Mutating a nanobody against a Nocardia terpenica NTF2 family protein

The target, a nuclear transport factor 2 family protein from Nocardia terpenica: MNTPLESPFTATLDIKDLLEDYFDVLYFHDLTLFDHVFHPAAVVYTVQDGVVAMRSADEYRQVLQSRRSPSSVRADRDDVILSIELLSPESATARTRVCLFGVFVEEYLTVLLTGGRWTVMTKLYHPCRGVYDPKFAATG

The starting nanobody, numbered sequentially along its chain: QVQLVESGGGLVQVGGSLRLSCVVSGSSFSFSFVGWYRQAPGKRREMVADIAPNGYTDYAGSVKGRFTISRDNAKKTSYLQMNNVKPEDTGVYYCRLDWMIDYWGQGTQVTVSS

The predicted pose of the binder on its target:
Amino acid sequence: MNTPLESPFTATLDIKDLLEDYFDVLYFHDLTLFDHVFHPAAVVYTVQDGVVAMRSADEYRQVLQSRRSPSSVRADRDDVILSIELLSPESATARTRVCLFGVFVEEYLTVLLTGGRWTVMTKLYHPCRGVYDPKFAATG
Amino acid sequence: QVQLVESGGGLVQVGGSLRLSCVVSGSSFSFSFVGWYRQAPGKRREMVADIAPNGYTDYAGSVKGRFTISRDNAKKTSYLQMNNVKPEDTGVYYCRLDWMIDYWGQGTQVTVSS
């Protein structure tokens, strides 16, 4: 049975819901939620010290599993959806900013609708501020 | 080129103190976790301590209360202060810079003698 085509309004709301779950994955390292948020073929990548760094969805899941979460140390949280831009009824980009262990990170996500669910397919990200300062974190 | 250079290892008597340093040349220091790991002969490398970019620390149970990890982001340096050392602290100590790409130092030997 084919999934009904989403309206642009409904798609934007559903993508917004996906992104809220995505932020919770990053904050809690919730692996069950990870499996709903990330497509199995997803790729996470950046440039680190002049070199391309890339992880598959499975590798990234393992990283989250092995590392302590921001929630476990009650780290400050500052999640922002900067934009959502539809490419088609089944594909979009999103731009976000998060704070993880005092590091602000800007992220470009691609998201796809398959099997009635929106999932993250790619994540490109880069730190935009290096060190947490509580006095500046509240001005978002 | 990212380089991690550990220093400060050597011979120390039981109950004594030693301070290890790790100087990092890469630009990713400020947003990475820094960790200290150790490996005794015939054993697996184990985490000793780590420190998040914002300064939050975690310790292996066997060293908690005796070891202190710190970082100086301006100097791109992490320190491991080892107090009240025990024979089981003997091993090669490695610095790790942990983000998307993991970088390891070559290690520095610590030997605890009675």

All structures and binding outcomes here are computer predictions, not measurements.

1. Do Y56N and D58W, both in the binder's CDR2, weaken or strengthen predicted binding? They strengthen it, and this variant becomes the working design. Asp58 touched only the target's Arg68, whereas Trp58 also reaches Val73 and Phe101. Asn56 keeps the old tyrosine's contact with Val73 but gives up Arg68, including a backbone hydrogen bond. The broad indole probably repays that loss by covering more nonpolar surface, though neither mutation is tried alone.

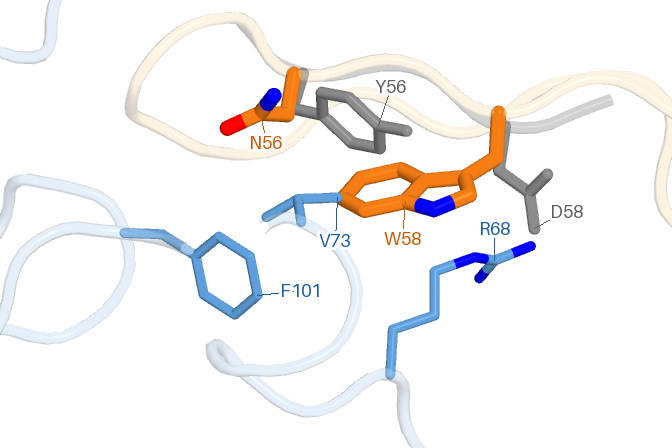
Y56N and D58W beside the target's Arg68, Val73 and Phe101, with old side chains gray, new ones orange and target residues blue. In every panel, a dashed line is a polar contact in that particular model; the text follows the consensus of the predictions, so the two can differ.

2. With F33V, P53V and W58D, is modelled binding tightened or loosened? Loosened, by the look of it, so the working design stands. Val33 in CDR1 no longer reaches the target's Phe101, and Asp58 lets go of both Phe101 and Val73. Val53 in CDR2 meets the target's Val103 as proline did. Stripping aromatic partners from Phe101 is the likely cost.

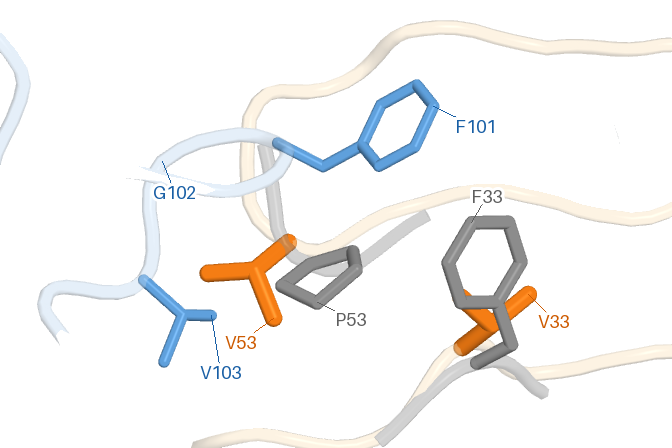
P53V and F33V with the target's Phe101, Gly102 and Val103.

3. Might the variant with D50E and M100F be expected to bind more poorly? No; it should bind better, and both mutations are kept. In CDR3, Met100 lay against the target's strand residues Thr46, Ala53, Arg55 and Tyr125. Phe100 retains these and the backbone hydrogen bonds to Gln48 and Arg55, while adding Val44, Tyr45 and Met54. Glu50 in CDR2 preserves the salt bridge to the target's Arg68, so the ring's fuller fit is the more evident explanation.

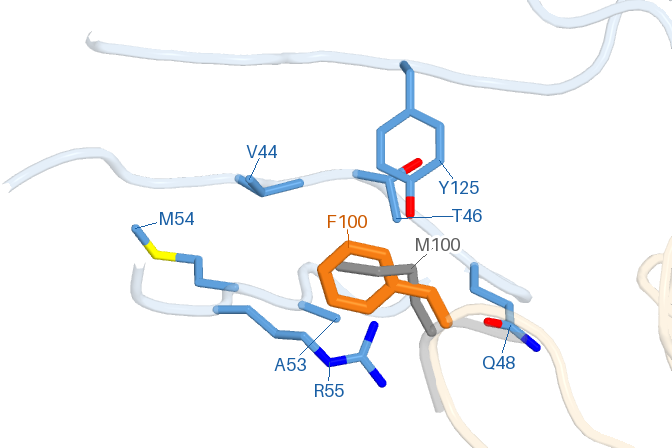
M100F among the target's Val44, Thr46, Gln48, Ala53, Met54, Arg55 and Tyr125.

4. Are G26S, D98E and I101L good or bad for predicted binding? Good, and all three join the working design. In CDR1, Ser26 hydrogen-bonds to the target's loop residue Asp49, which glycine only grazed, although the binder's Ser28 loses its bond there. In CDR3, the longer Glu98 rests against the target's Arg67 as well as keeping the salt bridge. Leu101 holds the target's Gln48 and Ala53 but drops Val51. The binder's Asp102 also pairs with Arg67, and its Tyr103 meets Gln48. Better engagement of Asp49 and Arg67 plausibly accounts for the gain.

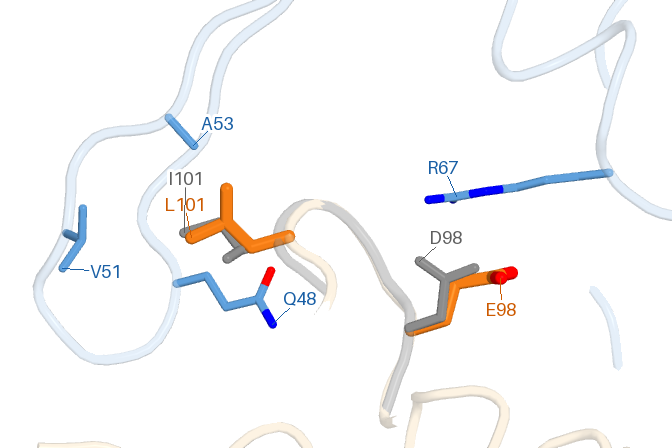
I101L and D98E with the target's Gln48, Val51, Ala53 and Arg67.

5. Do W58E and E98D reduce the binder's predicted hold on the target? Yes, the hold is reduced, and neither is kept. Glu58 gains a salt bridge to the target's Arg68 but abandons Val73 and Phe101. Asp98 still pairs with the target's Arg67 without lying along it, and the binder's Asp102 loses its bridge there. An added charge pair seems a poor trade for the lost packing.

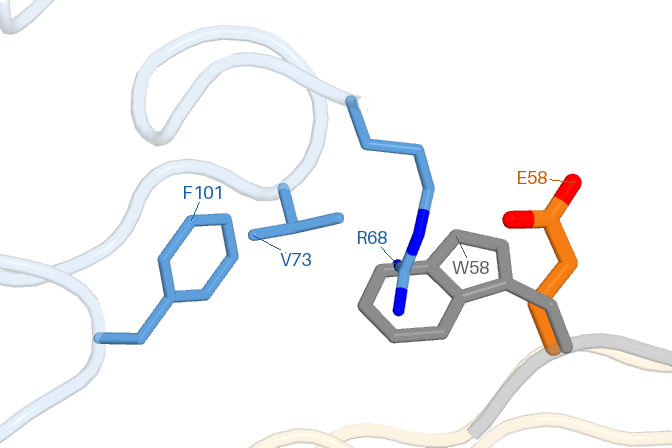
W58E beside the target's Arg68, Val73 and Phe101.

6. What happens to computed binding with F33M and L101T? It likely goes down, and the working design is unchanged. Met33 still contacts the target's Phe101. The binder's Thr101 keeps the backbone hydrogen bond to Gln48, but this short, polar side chain no longer nestles against Gln48 and Ala53. That suggests the position needs some hydrophobic reach, though methionine may also be an imperfect substitute for the ring at 33.

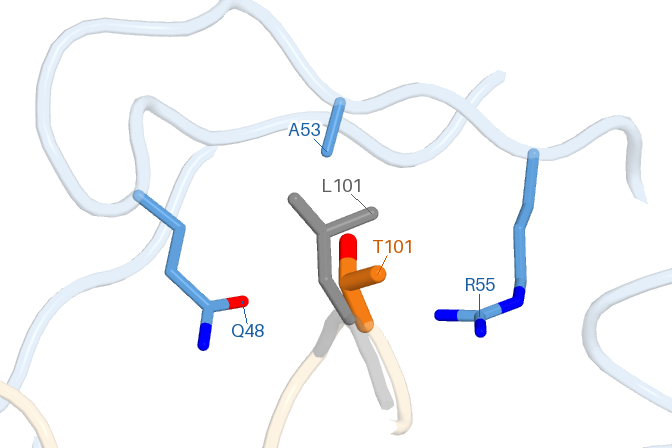
L101T near the target's Gln48, Ala53 and Arg55.

7. Do S26E and W58F weaken or strengthen predicted binding? They weaken it greatly and are discarded. Glu26 puts a negative charge beside the target's Asp49, where serine offered a hydrogen bond. The binder's Ser27 also loses its bonds to Asp49, and Ser28 its bond to Gln48. Phe58 covers the target's Arg68 and Val73 but falls short of Phe101. Repulsion probably unsettles CDR1, with the smaller ring perhaps adding to the damage.

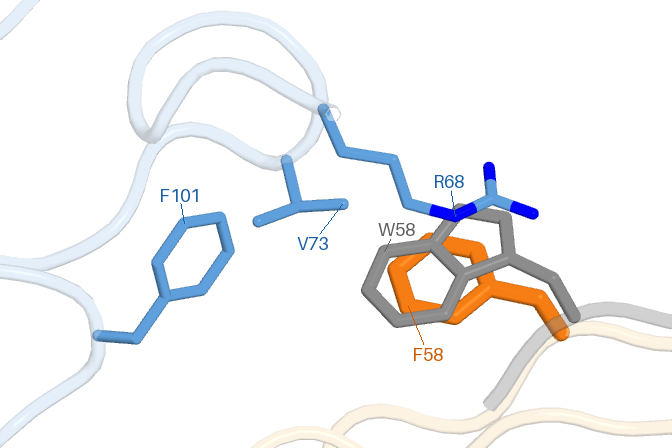
W58F with the target's Arg68, Val73 and Phe101.

8. With S30A and D102G, is modelled binding tightened or loosened? Seemingly neither, so the working design stays. Ala30 in CDR1 settles against the target's Tyr132, which serine hardly reached. The binder's Gly102 forfeits the salt bridge to Arg67, and its Tyr103 leaves Gln48. Either the effects cancel, or that bridge matters little while the binder's Glu98 remains to pair with the arginine.

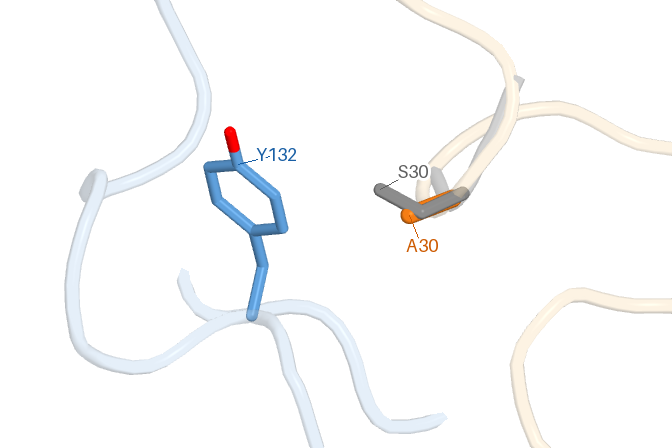
S30A next to the target's Tyr132.

9. Might the variant with S26G and F100M be expected to bind more poorly? Yes, poorer binding is expected, and these reversions are dropped. Gly26 cannot supply serine's hydrogen bond to the target's Asp49, although the binder's Ser28 picks up bonds there. Met100 preserves the backbone bonds but misses the target's Tyr45 and Met54. The result agrees with steps 3 and 4, without separating the value of the ring from that of the hydroxyl.

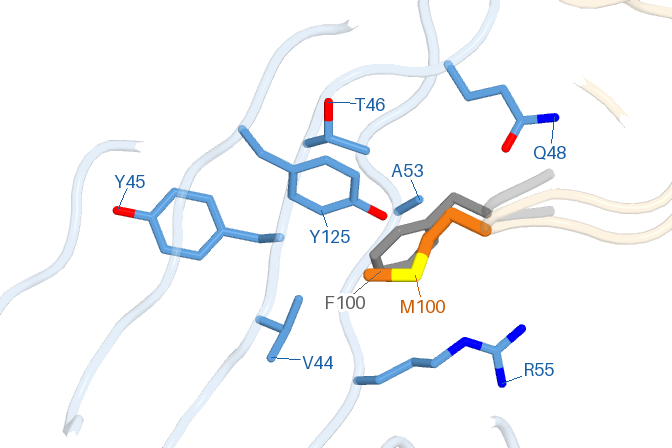
F100M among the target's Val44, Tyr45, Thr46, Gln48, Ala53, Arg55 and Tyr125.

10. Are S30A, E98V and D102N good or bad for predicted binding? Very bad, and none is carried forward. Val98 and Asn102 are uncharged, so the binder's salt bridges to the target's Arg67 vanish. The binder shifts position: Ala30 makes a backbone hydrogen bond to the target's Arg129, and the binder's Trp99 leaves Thr46 and Gln48. Since step 8 tolerated Ala30 with an uncharged residue at 102, suspicion falls on losing Glu98, the remaining acid at Arg67.

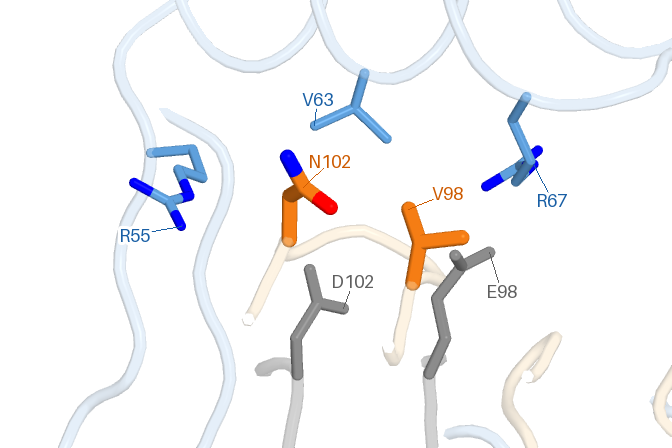
E98V and D102N near the target's Arg55, Val63 and Arg67.

11. Do S28D, F100Y and L101I reduce the binder's predicted hold? Yes, and the working design is retained. Asp28 gives up serine's hydrogen bond and packing with the target's Gln48 and brings a like charge close to Asp49. Tyr100 hydrogen-bonds to the target's backbone at Val44 and Arg55, but no longer packs against Val44 and Tyr45. Ile101 regains the target's Val51. Repulsion, as in step 7, is a plausible cause, and the new hydrogen bonds do not rescue the variant.

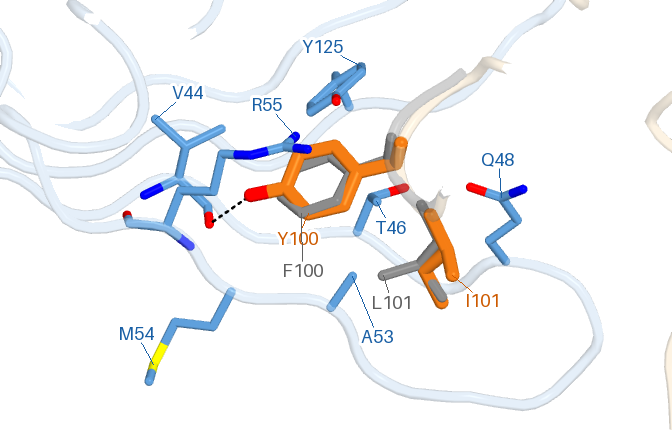
F100Y and L101I with the target's Val44, Thr46, Gln48, Ala53, Met54, Arg55 and Tyr125.

12. What happens to computed binding with N56Y, W58D and W99F? It falls sharply, so all three are set aside. Tyr56 adds a contact with the target's Ala75. Asp58 forms a salt bridge with Arg68 but leaves Val73 and Phe101. In CDR3, Phe99 keeps the target's Gln48, Tyr125 and Pro127 but misses Thr46 and His126. The first two mutations undo step 1, and shrinking the ring at 99 may compound that loss.

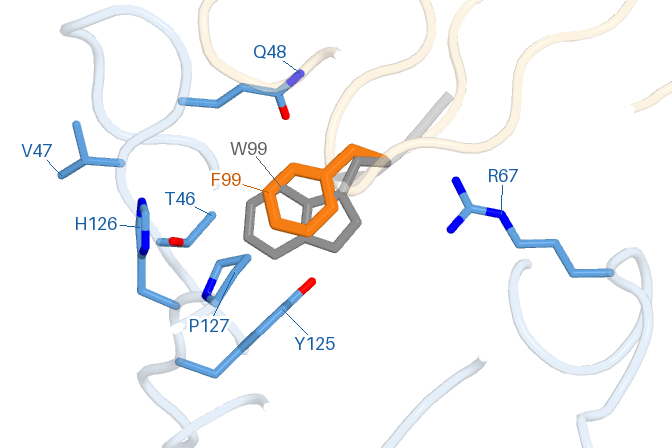
W99F with the target's Thr46, Val47, Gln48, Arg67, Tyr125, His126 and Pro127.

13. Do S28T and Y103Q weaken or strengthen predicted binding? Neither; it is about steady, and the working design stands. Thr28 touches the target's Gln48 without serine's hydrogen bond. The binder's Gln103 only brushes Gln48 and Asp49, where tyrosine packed against the first and bonded to the second. These contacts appear dispensable. The binder's Trp99 also loses Thr46 and His126, so that same loss is unlikely to explain step 12 by itself.

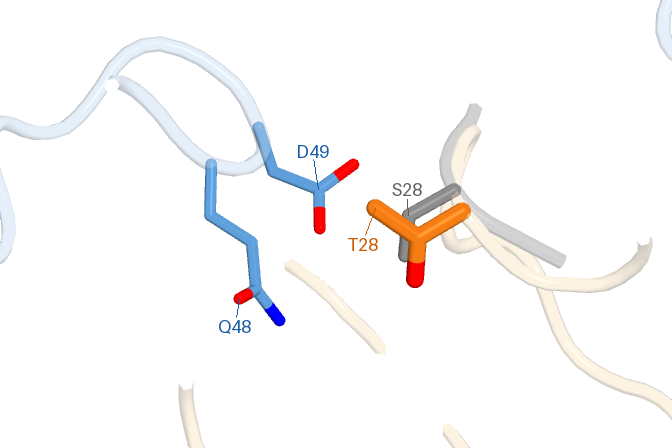
S28T beside the target's Gln48 and Asp49.

14. With F31N and E50F, is modelled binding tightened or loosened? Much loosened, and both are rejected. Phe31 in CDR1 covered the target's Val103 and Pro127. Asn31 keeps Pro127 and hydrogen-bonds to Arg129, but releases Val103. Phe50 lies against the target's Arg68 and Phe101, at the price of the salt bridge. A polar group now faces a nonpolar patch and an arginine loses its counter-charge, and either could be costly.

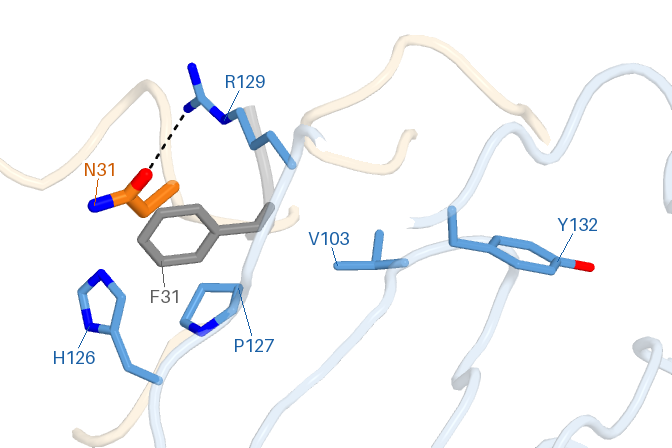
F31N near the target's Val103, His126, Pro127, Arg129 and Tyr132.

15. Might the variant with N54R and W99L be expected to bind more poorly? Yes, and it is not adopted. Asn54 in CDR2 lay against the target's Phe101 and made a backbone-to-backbone hydrogen bond with it, whereas Arg54 touches only Gly102. Leu99 retains Gln48 and the backbone bond to Arg67, but loses the target's Thr46, Tyr125, His126 and Pro127. Both mutations remove close contacts, so they may share the blame.

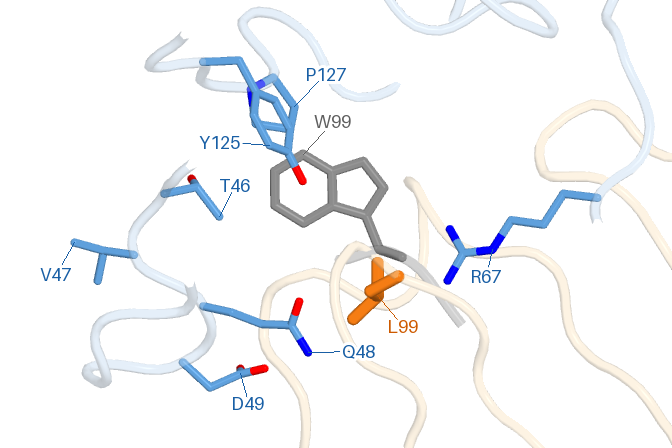
W99L with the target's Thr46, Val47, Gln48, Asp49, Arg67, Tyr125 and Pro127.

16. Are F100L and L101F good or bad for predicted binding? Bad, so the working design stays. Leu100 loses the target's Val44, Tyr45, Met54 and Tyr125. The binder's Phe101 touches Val51 and Ala53, but neither new residue keeps its backbone hydrogen bond to Gln48. The binder shifts, and its Ser26 and Ser27 lose bonds to Asp49. The order of these side chains seems to matter, with the ring fitting better at 100.

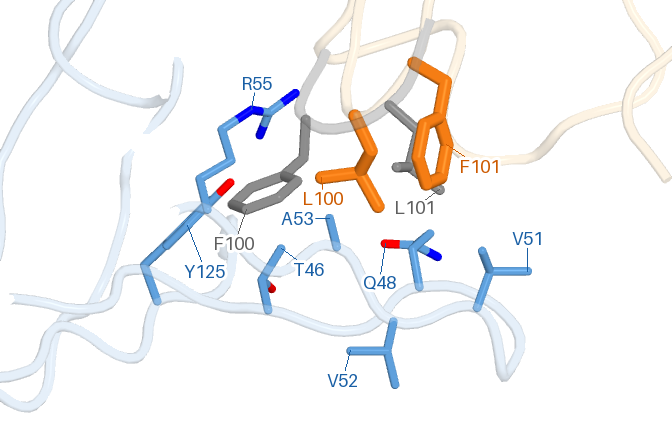
F100L and L101F with the target's Thr46, Gln48, Val51, Val52, Ala53, Arg55 and Tyr125.

The best design overall is the one from step 4, carrying G26S, D50E, Y56N, D58W, D98E, M100F and I101L. It is predicted to bind far better than the starting nanobody, and its modelled interface is a confident one.

Its sequence: QVQLVESGGGLVQVGGSLRLSCVVSSSSFSFSFVGWYRQAPGKRREMVAEIAPNGNTWYAGSVKGRFTISRDNAKKTSYLQMNNVKPEDTGVYYCRLEWFLDYWGQGTQVTVSS

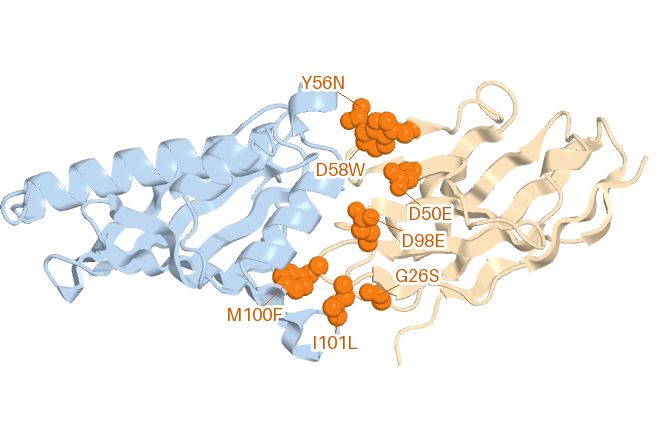
The final complex, with the target pale blue, the binder pale orange and side chains that differ from the start as orange spheres.

Because the mutations came in groups, what this target wants at each position is an inference. The predictions favor a hydrophobic CDR3 core on the target's strands: Trp99 against Tyr125 and Pro127, Phe100 spanning Val44 to Thr46 and Ala53 to Arg55, and Leu101 beside Ala53, with backbone hydrogen bonds to Gln48 and Arg55. They also favor aromatic cover from the binder's Phe31, Phe33 and Trp58 over the target's Val103, Phe101 and Val73, with the binder's Asn54 bonded to the Phe101 backbone.

Among polar contacts, the predictions favor the binder's Glu98 at the target's Arg67, an acid at binder position 50 for Arg68, and small hydroxyl side chains at 26 to 28 near Gln48 and Asp49. Binder positions 30, 102 and 103 look more forgiving. The things to avoid are acids beside Asp49, leaving either Arg67 or Arg68 without an acidic partner, shrinking the aromatic side chains, and trading the packing of Trp58 for another salt bridge.